The target is 14 kDa phosphohistidine phosphatase.

Target sequence (its residues carry no prefix): MSALESVAEVQIDPDGVFKYILLSVTAGKSEQHRVIVRGTKSAEYHNHIFEKVNPEIQALGLECKCLGGGKIEHNSKDKKIRIFGESTGYGKADHSVAAEKLKKAYSDYEVTWSDDKK

Starting antibody Fv (heavy chain H: and light chain L:, each numbered sequentially): VH: EVQLVQSGAEVKKPGESLKISCKGSGYSITKYFVGWVRQMPGKGLEWMGDIYIVVSLKTYSEKFKVQVTISADKSISTAYLQWSSLKASDTAMYYCARSMDSPNEKGRQQYAYWGQGTLVTVSS VL: DIVMTQTPLSLSVTPGQPASISCRSSQSLADENGVSLLHWYLQKPGQSPQLLIYKASNRASGVPDRFSGSGSGTDFTLKISRVEAEDVGVYYCSQNLFGLLTFGQGTKVEIK

Co-folded model of the target and the binder:
Amino acid sequence: MSALESVAEVQIDPDGVFKYILLSVTAGKSEQHRVIVRGTKSAEYHNHIFEKVNPEIQALGLECKCLGGGKIEHNSKDKKIRIFGESTGYGKADHSVAAEKLKKAYSDYEVTWSDDKK
Amino acid sequence: EVQLVQSGAEVKKPGESLKISCKGSGYSITKYFVGWVRQMPGKGLEWMGDIYIVVSLKTYSEKFKVQVTISADKSISTAYLQWSSLKASDTAMYYCARSMDSPNEKGRQQYAYWGQGTLVTVSS
Amino acid sequence: DIVMTQTPLSLSVTPGQPASISCRSSQSLADENGVSLLHWYLQKPGQSPQLLIYKASNRASGVPDRFSGSGSGTDFTLKISRVEAEDVGVYYCSQNLFGLLTFGQGTKVEIK
């Protein structure tokens, strides 16, 4: 298993409304890449998520770049995830990409997305 | 030093298609956002959009999103700007630009590196 | 789109004298962290643009310290403490809040 393959595609907190970012993860010499989703309640700003994730990726000898941000509403009771919003600094993530990855990780959920701010 | 190289000047007629290119000189730009900027004769700078080549993530200025296509060929580390049907009003200098940031920096559109420009002339 | 308005649009300066260019945005350019996403470029005659100042006040590599940027919110200023002949050209401000970039109209700086 390569370092790139070991990076989880999705890591988000349970229940709540919180910020998320999409990141591209690449090996320095390879054309191979992985797009990953990271979201946490503890992040006051989208940049806080990047600041936490970036050192973890670098420790694996990999590089990452933020592709935009938004918010996730995670409701485990109803098995629903809603993706929306944007980052003032990073711009709006492609929520359809995040939704695809979240549907895979939360296969029994209804996963929806919107380009709305709320 | 990072350098961006653009394809040469073009003289075209209205209705013709065109694809111009941008790549790093001896250096891969696939892990960076590459922007396209238009400058009409005697006018200011207009941002058209950008692309993150590794994943083909595109963002367009609202003004240009239906006028041009931004694309890339990851295998040769090259970004493209293309028109399906040129108009006389497309006559302009077109620059590609890359941000100063490394993959580890937060910003993406502080353009420290610019191509030399591609002059596109569209006339009957 | 966020509209960027520069004043003046044209400026004639005696060599060695200061110059000041204003840039106003239609909304605050501060991101979530309070960082101003406002940048300045110079396009010298016949050349590609070059980055001078990023994030309101940081000089890009190789830019002389006679160039300084300041401001926050919606109002920003580029100052040249002593204009030299090589500073001739058109100065542009830009913003990239939300990952969408717009430029000001430009300020042409000439030597008297």

All structures and binding effects here come from computation rather than measurement.

## Variant 1

With tyrosine in place of H:Lys106, is binding to the target tightened or loosened?

Prediction: Tightened, and this variant becomes the baseline, the design on which further mutations are made. Lysine rests against target Asn47 and Tyr90, and tyrosine keeps both contacts while adding Gly89. The benefit may owe as much to shedding a flexible, charged side chain as to gaining a ring.

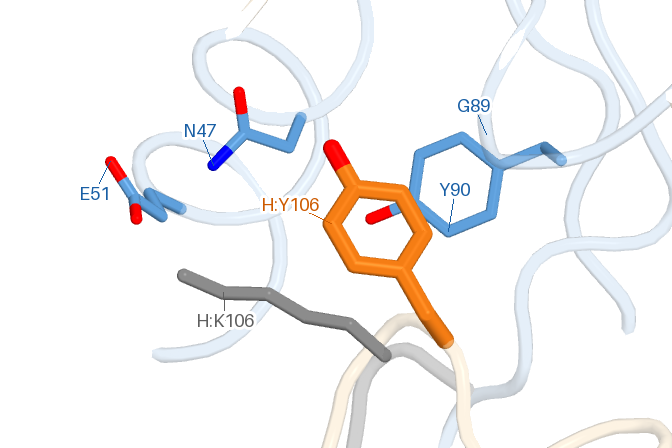
Tyrosine (orange) in place of H:Lys106 (gray), with target Asn47, Glu51, Gly89 and Tyr90 (blue). Throughout, dashed lines are the polar contacts of just the one model drawn; the description keeps to bonds found in a majority of the models.

## Variant 2

What would you expect serine in place of L:Leu97 to do to binding, if anything?

Prediction: Probably nothing, so the baseline stands. Leucine lies against target Thr88, which the smaller serine only grazes. The L:Glu32 backbone loses its hydrogen bond to Thr88, but L:Leu37 gains contact there, perhaps compensating.

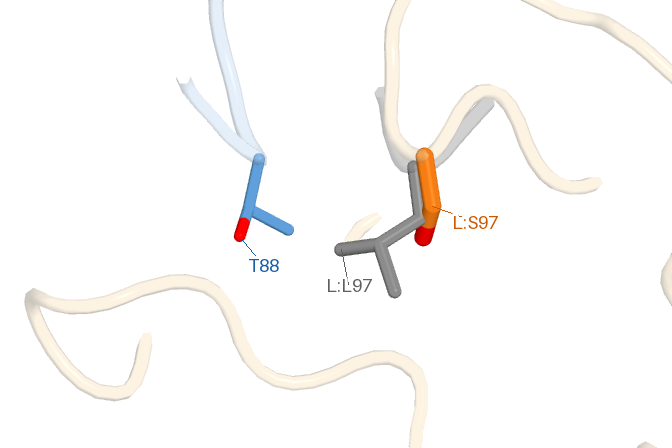
Serine in place of L:Leu97, with target Thr88.

## Variant 3

Should histidine in place of H:Lys31 be considered a gain-of-binding variant?

Prediction: No, it loses binding, and lysine stays. Both residues touch target Thr26, but only lysine forms a salt bridge with Glu63 and a hydrogen bond to the Gly28 backbone. Histidine, shorter and mostly uncharged, seems ill suited to either. H:Lys74 also loses its hydrogen bond to target His33.

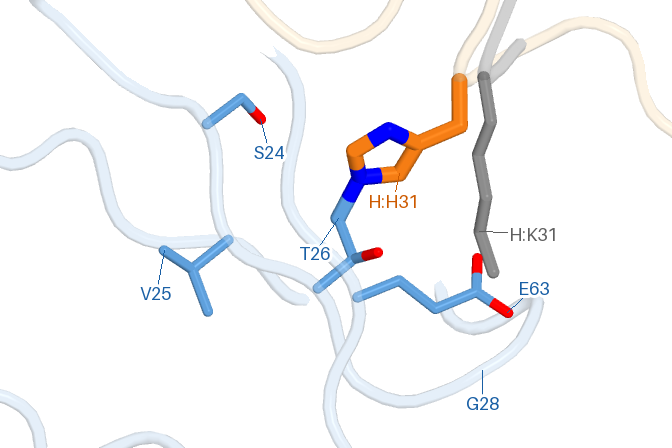
Histidine in place of H:Lys31, with target Thr26, Gly28 and Glu63.

## Variant 4

With serine in place of H:Thr30 and histidine in place of L:Leu37, does binding tighten or loosen?

Prediction: It loosens, and neither is kept. Serine retains threonine's hydrogen bond to target Glu31 but, lacking the methyl group, loses the packing. Histidine settles against Gly89, which leucine only brushes, and H:Tyr52 gains a hydrogen bond to Ser24. These mixed changes do not clearly explain the decline.

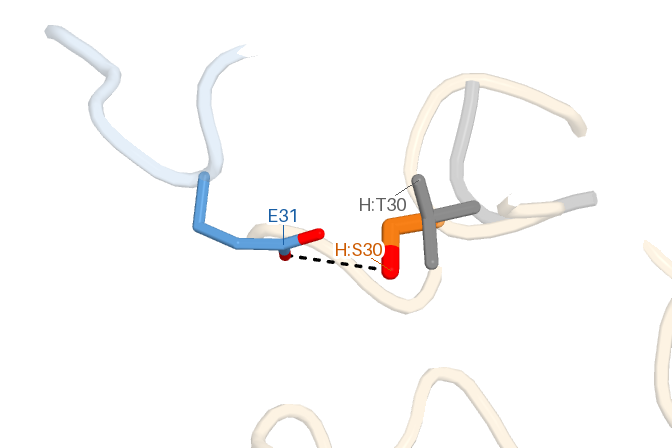
Serine in place of H:Thr30, with target Glu31.

## Variant 5

What might glutamine in place of H:Leu57 and aspartate in place of L:Glu32 do to binding?

Prediction: Probably strengthen it, and both join the baseline. Glutamine preserves the contact with target Leu67, and its amide adds a hydrogen bond to that residue's backbone. The shorter aspartate gives up packing against His46 but keeps the Tyr45 contact and the hydrogen bonds to His46 and Thr88. It also restores a salt bridge to Lys19, present at the start but absent after variant 1. Nearby, L:Asp31 and L:Leu37 gain contact with Gly89. Either mutation could be responsible.

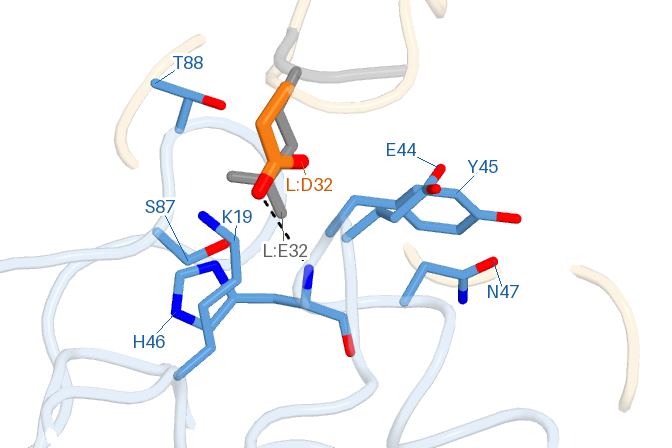
Aspartate in place of L:Glu32, with target Lys19, Tyr45, His46 and Thr88.

## Variant 6

Do leucine in place of H:Val54 and glutamate in place of H:Ser99 make a gain-of-binding variant?

Prediction: Yes, it gains binding, and both are carried forward. Leucine stays against target His33 and trades Thr26 for Glu31. Where serine has no stable contact, glutamate forms a salt bridge with Lys65. In the same loop, the H:Asn104 backbone gains hydrogen bonds to Asn47 and Tyr90, and H:Glu105 meets Phe50, although L:Asp32 loses its bridge to Lys19. The new charge pair is a plausible cause, but is not tested alone.

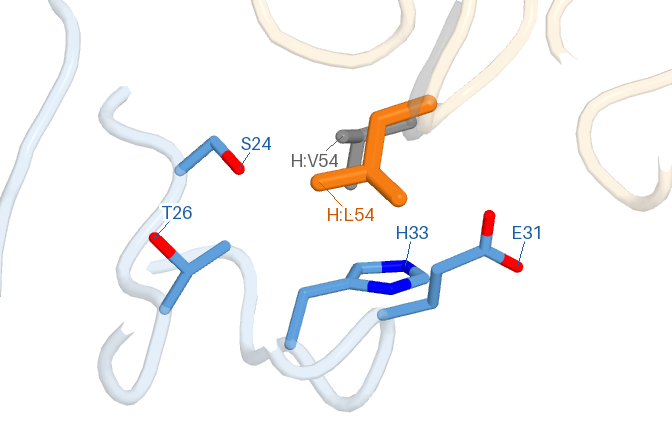
Leucine in place of H:Val54, with target Thr26, Glu31 and His33.

## Variant 7

With phenylalanine in place of H:Glu105 and tryptophan in place of L:Asn33, is binding tightened or loosened?

Prediction: Seemingly neither, so the baseline is unchanged. Phenylalanine forfeits glutamate's salt bridge to target Lys65 and its packing against Phe50, Lys65, Cys66 and Tyr90. Tryptophan keeps asparagine's contact with Tyr45, adds a hydrogen bond to it and reaches Asn47, while L:Asp32 regains its bridge to Lys19. Gains and losses may cancel.

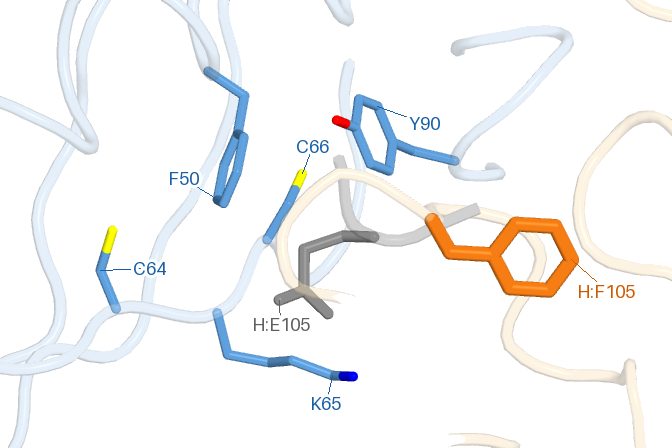
Phenylalanine in place of H:Glu105, with target Phe50, Lys65, Cys66 and Tyr90.

## Variant 8

How would you expect methionine in place of H:Phe33 and isoleucine in place of L:Gly99 to affect binding?

Prediction: They probably weaken it, and both are dropped. The phenylalanine ring lies against target Lys65 and Leu67, whereas methionine scarcely reaches Lys65. Isoleucine presses on Tyr90 and Gly91, where glycine only skims Gly91, but L:Asp31 parts from Gly89 and H:Glu105 from Cys66. Lost ring packing, crowding by isoleucine, or both could be responsible.

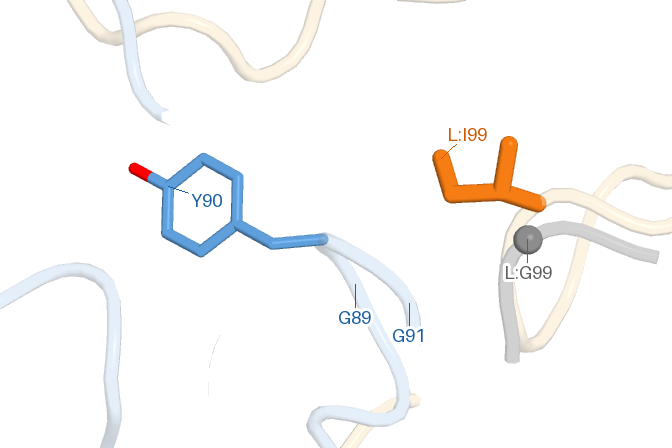
Isoleucine in place of L:Gly99, with target Gly89, Tyr90 and Gly91.

## Variant 9

Should lysine in place of L:Leu97 with tyrosine in place of L:Phe98 count as a gain-of-binding variant?

Prediction: No, binding is neutral, and neither is adopted. Lysine touches target Thr88 as leucine does, presumably through its hydrocarbon stem. Tyrosine reproduces phenylalanine's contacts with Glu86 and Thr88, including the backbone-to-backbone hydrogen bond with Thr88.

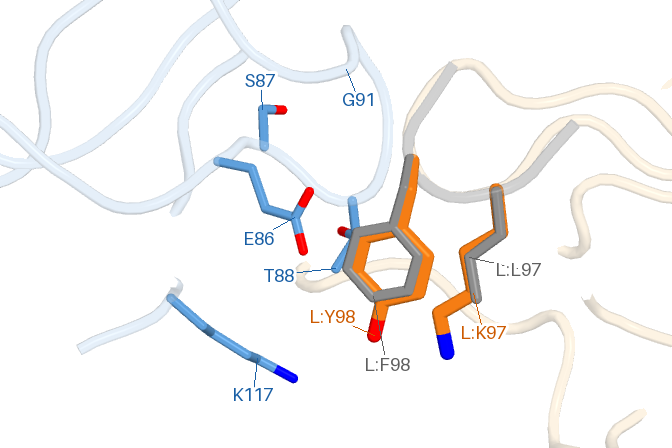
Lysine in place of L:Leu97 and tyrosine in place of L:Phe98, with target Glu86, Ser87 and Thr88.

## Variant 10

With glutamate in place of L:Ala30, is binding tighter or looser?

Prediction: Neither, by the look of it, and alanine stays. Neither residue has a lasting contact with the target, so the added charge apparently finds no partner. H:Leu54 slips off target Glu31 at no evident cost.

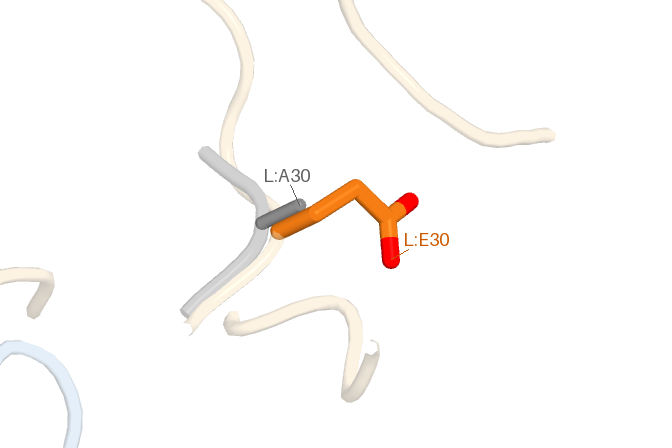
Glutamate in place of L:Ala30, with no target residue near enough to draw.

## Variant 11

What would lysine in place of L:Asp32 do to the strength of binding, if anything?

Prediction: Probably weaken it, so aspartate remains. Lysine still touches target Tyr45 and bonds to it through its own backbone, but aspartate's hydrogen bonds to His46 and Thr88 disappear. The site seems to suit a hydrogen-bond acceptor, and nearby target Lys19 may repel a positive charge.

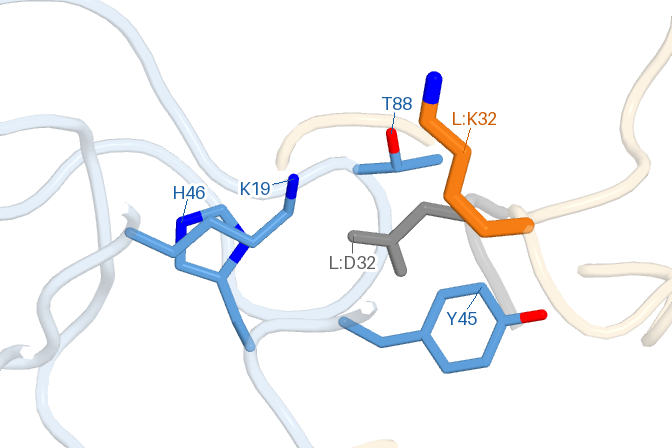
Lysine in place of L:Asp32, with target Lys19, Tyr45, His46 and Thr88.

## Variant 12

Is threonine in place of both H:Tyr106 and L:Asp31 a gain-of-binding variant?

Prediction: No, binding is about the same, and the baseline holds. L:Thr31 keeps aspartate's contacts with target Thr88 and Gly89. H:Thr106 keeps Tyr90 but loses Asn47 and Gly89, and the H:Asn104 backbone loses its hydrogen bonds to Asn47 and Tyr90. Unless the light-chain mutation compensates, neither the ring nor those bonds seem essential.

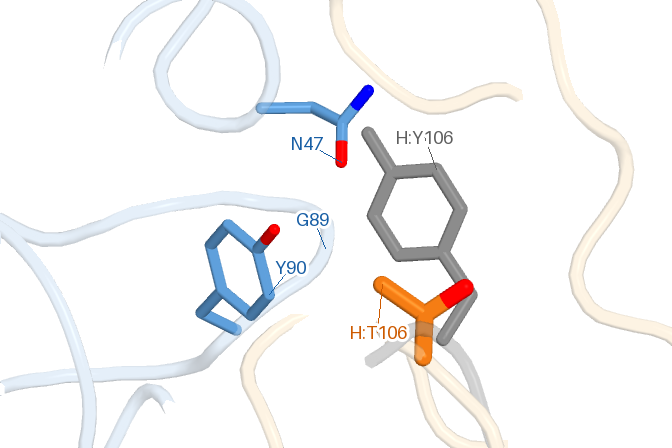
Threonine in place of H:Tyr106, with target Asn47, Gly89 and Tyr90.

## Variant 13

With valine in place of H:Gln57 and leucine in place of L:Asp31, is binding tightened or loosened?

Prediction: Loosened, so both are set aside. Valine's short, nonpolar side chain cannot make glutamine's hydrogen bond to the target Leu67 backbone and hardly reaches that residue. Leucine keeps Thr88 but loses Gly89. H:Val55 gains contact with Val35 and Leu67, while H:Asn104 and H:Glu105 lose contacts. The missing glutamine bond may matter, though the two mutations cannot be separated.

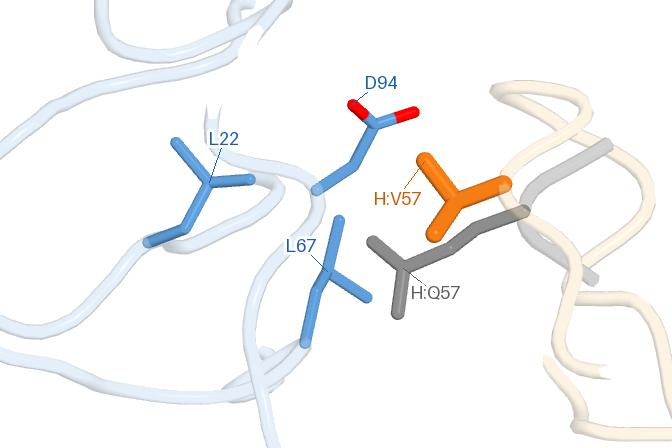
Valine in place of H:Gln57, with target Leu22, Leu67 and Asp94.

## Variant 14

What do you expect tyrosine in place of L:Phe98 to do to binding on its own?

Prediction: Probably nothing, and phenylalanine is retained. As in variant 9, either ring lies against target Glu86 and Thr88, and the backbone hydrogen bond survives. The hydroxyl appears to add nothing useful.

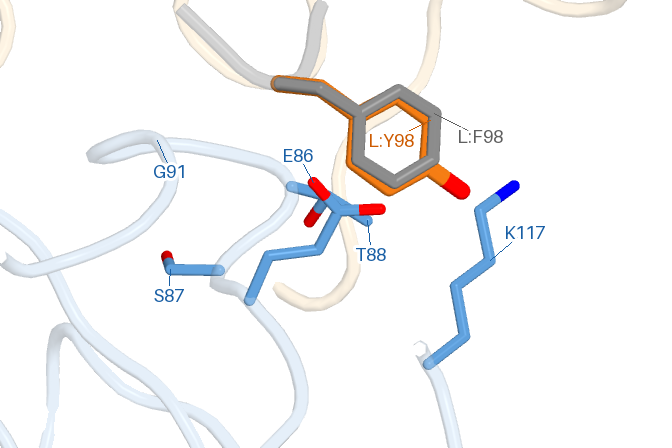
Tyrosine in place of L:Phe98, with target Glu86, Ser87 and Thr88.

## Variant 15

Should leucine in place of L:Gly99 be considered a gain-of-binding variant?

Prediction: No, it loses binding, and glycine stays. Like isoleucine in variant 8, leucine adds packing against target Tyr90 and Gly91. However, H:Arg108 loses its hydrogen bond to the Tyr90 backbone, H:Asn104 its bond to Asn47, and L:Asp31 its contact with Gly89. Bulk here seems to displace neighbouring interactions, so a residue can touch more of the target and still do harm.

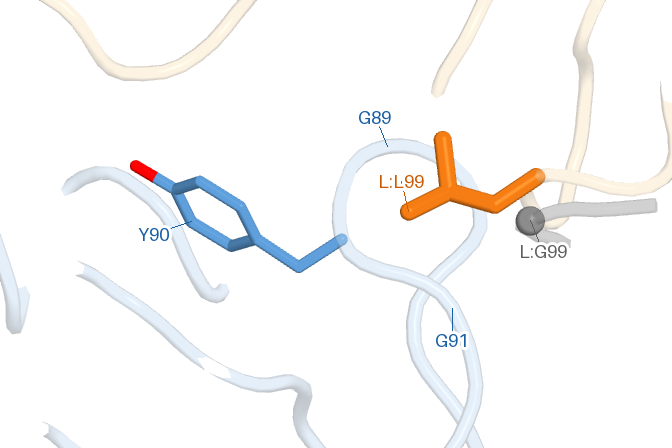
Leucine in place of L:Gly99, with target Gly89, Tyr90 and Gly91.

## Variant 16

With serine in place of H:Leu54 and tryptophan in place of L:Asp32, does binding tighten or loosen?

Prediction: It loosens greatly, and neither is kept. Serine exchanges leucine's packing against target Glu31 and His33 for a hydrogen bond from its own backbone to His33. Tryptophan lies against Tyr45 and Asn47 but loses aspartate's hydrogen bonds to His46 and Thr88. H:Asn104 and H:Glu105 lose contacts too. Variant 11 suggests that removing aspartate is costly, though serine may share the blame.

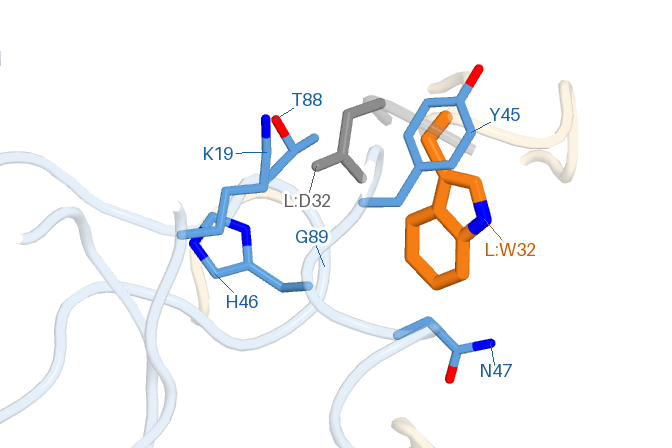
Tryptophan in place of L:Asp32, with target Tyr45, His46, Asn47 and Thr88.

## Variant 17

What would you expect alanine in place of H:Val55 and tryptophan in place of H:Tyr106 to do to binding?

Prediction: Probably weaken it, leaving the baseline as it is. Valine sits against target His33, which alanine only brushes. Tryptophan keeps Gly89 and Tyr90 but loses Asn47, and H:Asn104 swaps its bonds to Asn47 and Tyr90 for one to Gln58. Similar losses around Asn47 are tolerated in variant 12, so the cause may instead be alanine's poorer packing or tryptophan's bulk.

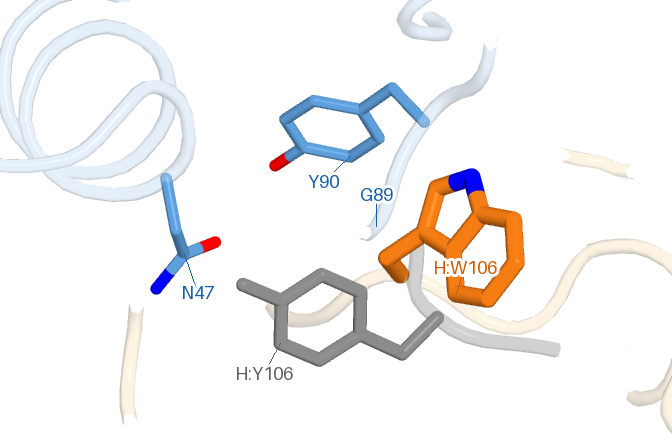
Tryptophan in place of H:Tyr106, with target Asn47, Gly89 and Tyr90.

## The resulting design

Variant 6 is the best overall and is predicted to bind far better than the starting antibody. It carries tyrosine in place of H:Lys106, glutamine in place of H:Leu57, aspartate in place of L:Glu32, leucine in place of H:Val54 and glutamate in place of H:Ser99.

Final sequence: VH: EVQLVQSGAEVKKPGESLKISCKGSGYSITKYFVGWVRQMPGKGLEWMGDIYILVSQKTYSEKFKVQVTISADKSISTAYLQWSSLKASDTAMYYCAREMDSPNEYGRQQYAYWGQGTLVTVSS VL: DIVMTQTPLSLSVTPGQPASISCRSSQSLADDNGVSLLHWYLQKPGQSPQLLIYKASNRASGVPDRFSGSGSGTDFTLKISRVEAEDVGVYYCSQNLFGLLTFGQGTKVEIK

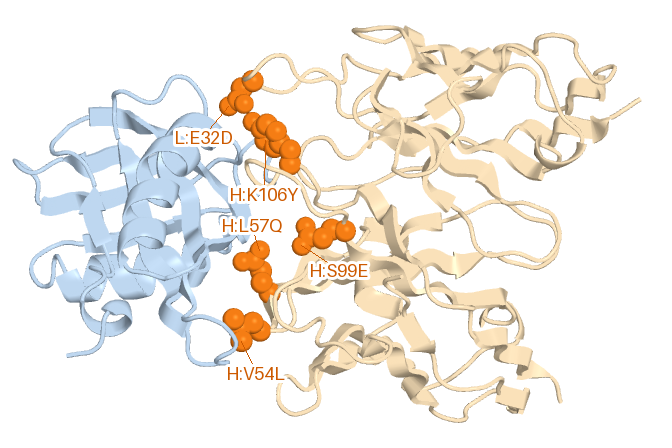
The final complex, with the target pale blue, the binder pale orange and side chains that differ from the start as orange spheres.

## What this target wants

The predictions most clearly favor lysine at H:31 for target Glu63 and Gly28, an acidic residue at L:32 for His46 and Thr88, and glycine at L:99 to leave room beside Tyr90 and Gly91. At H:106 they prefer tyrosine to lysine, though threonine may also serve.

With less certainty, because the mutations come in pairs, they favor glutamate at H:99 opposite target Lys65, glutamine at H:57 for the Leu67 backbone, a ring at H:33 against Lys65 and Leu67, and branched hydrophobic residues at H:54 and H:55 against His33. Either phenylalanine or tyrosine suits L:98 beside Glu86 and Thr88, while L:97 and L:30 tolerate the mutations tried.

The predictions argue against a positive charge, and probably a large ring, at L:32, against bulk at L:99, and against giving up the salt bridge at H:31. On this surface, well-placed charges and hydrogen bonds appear to count for more than larger side chains.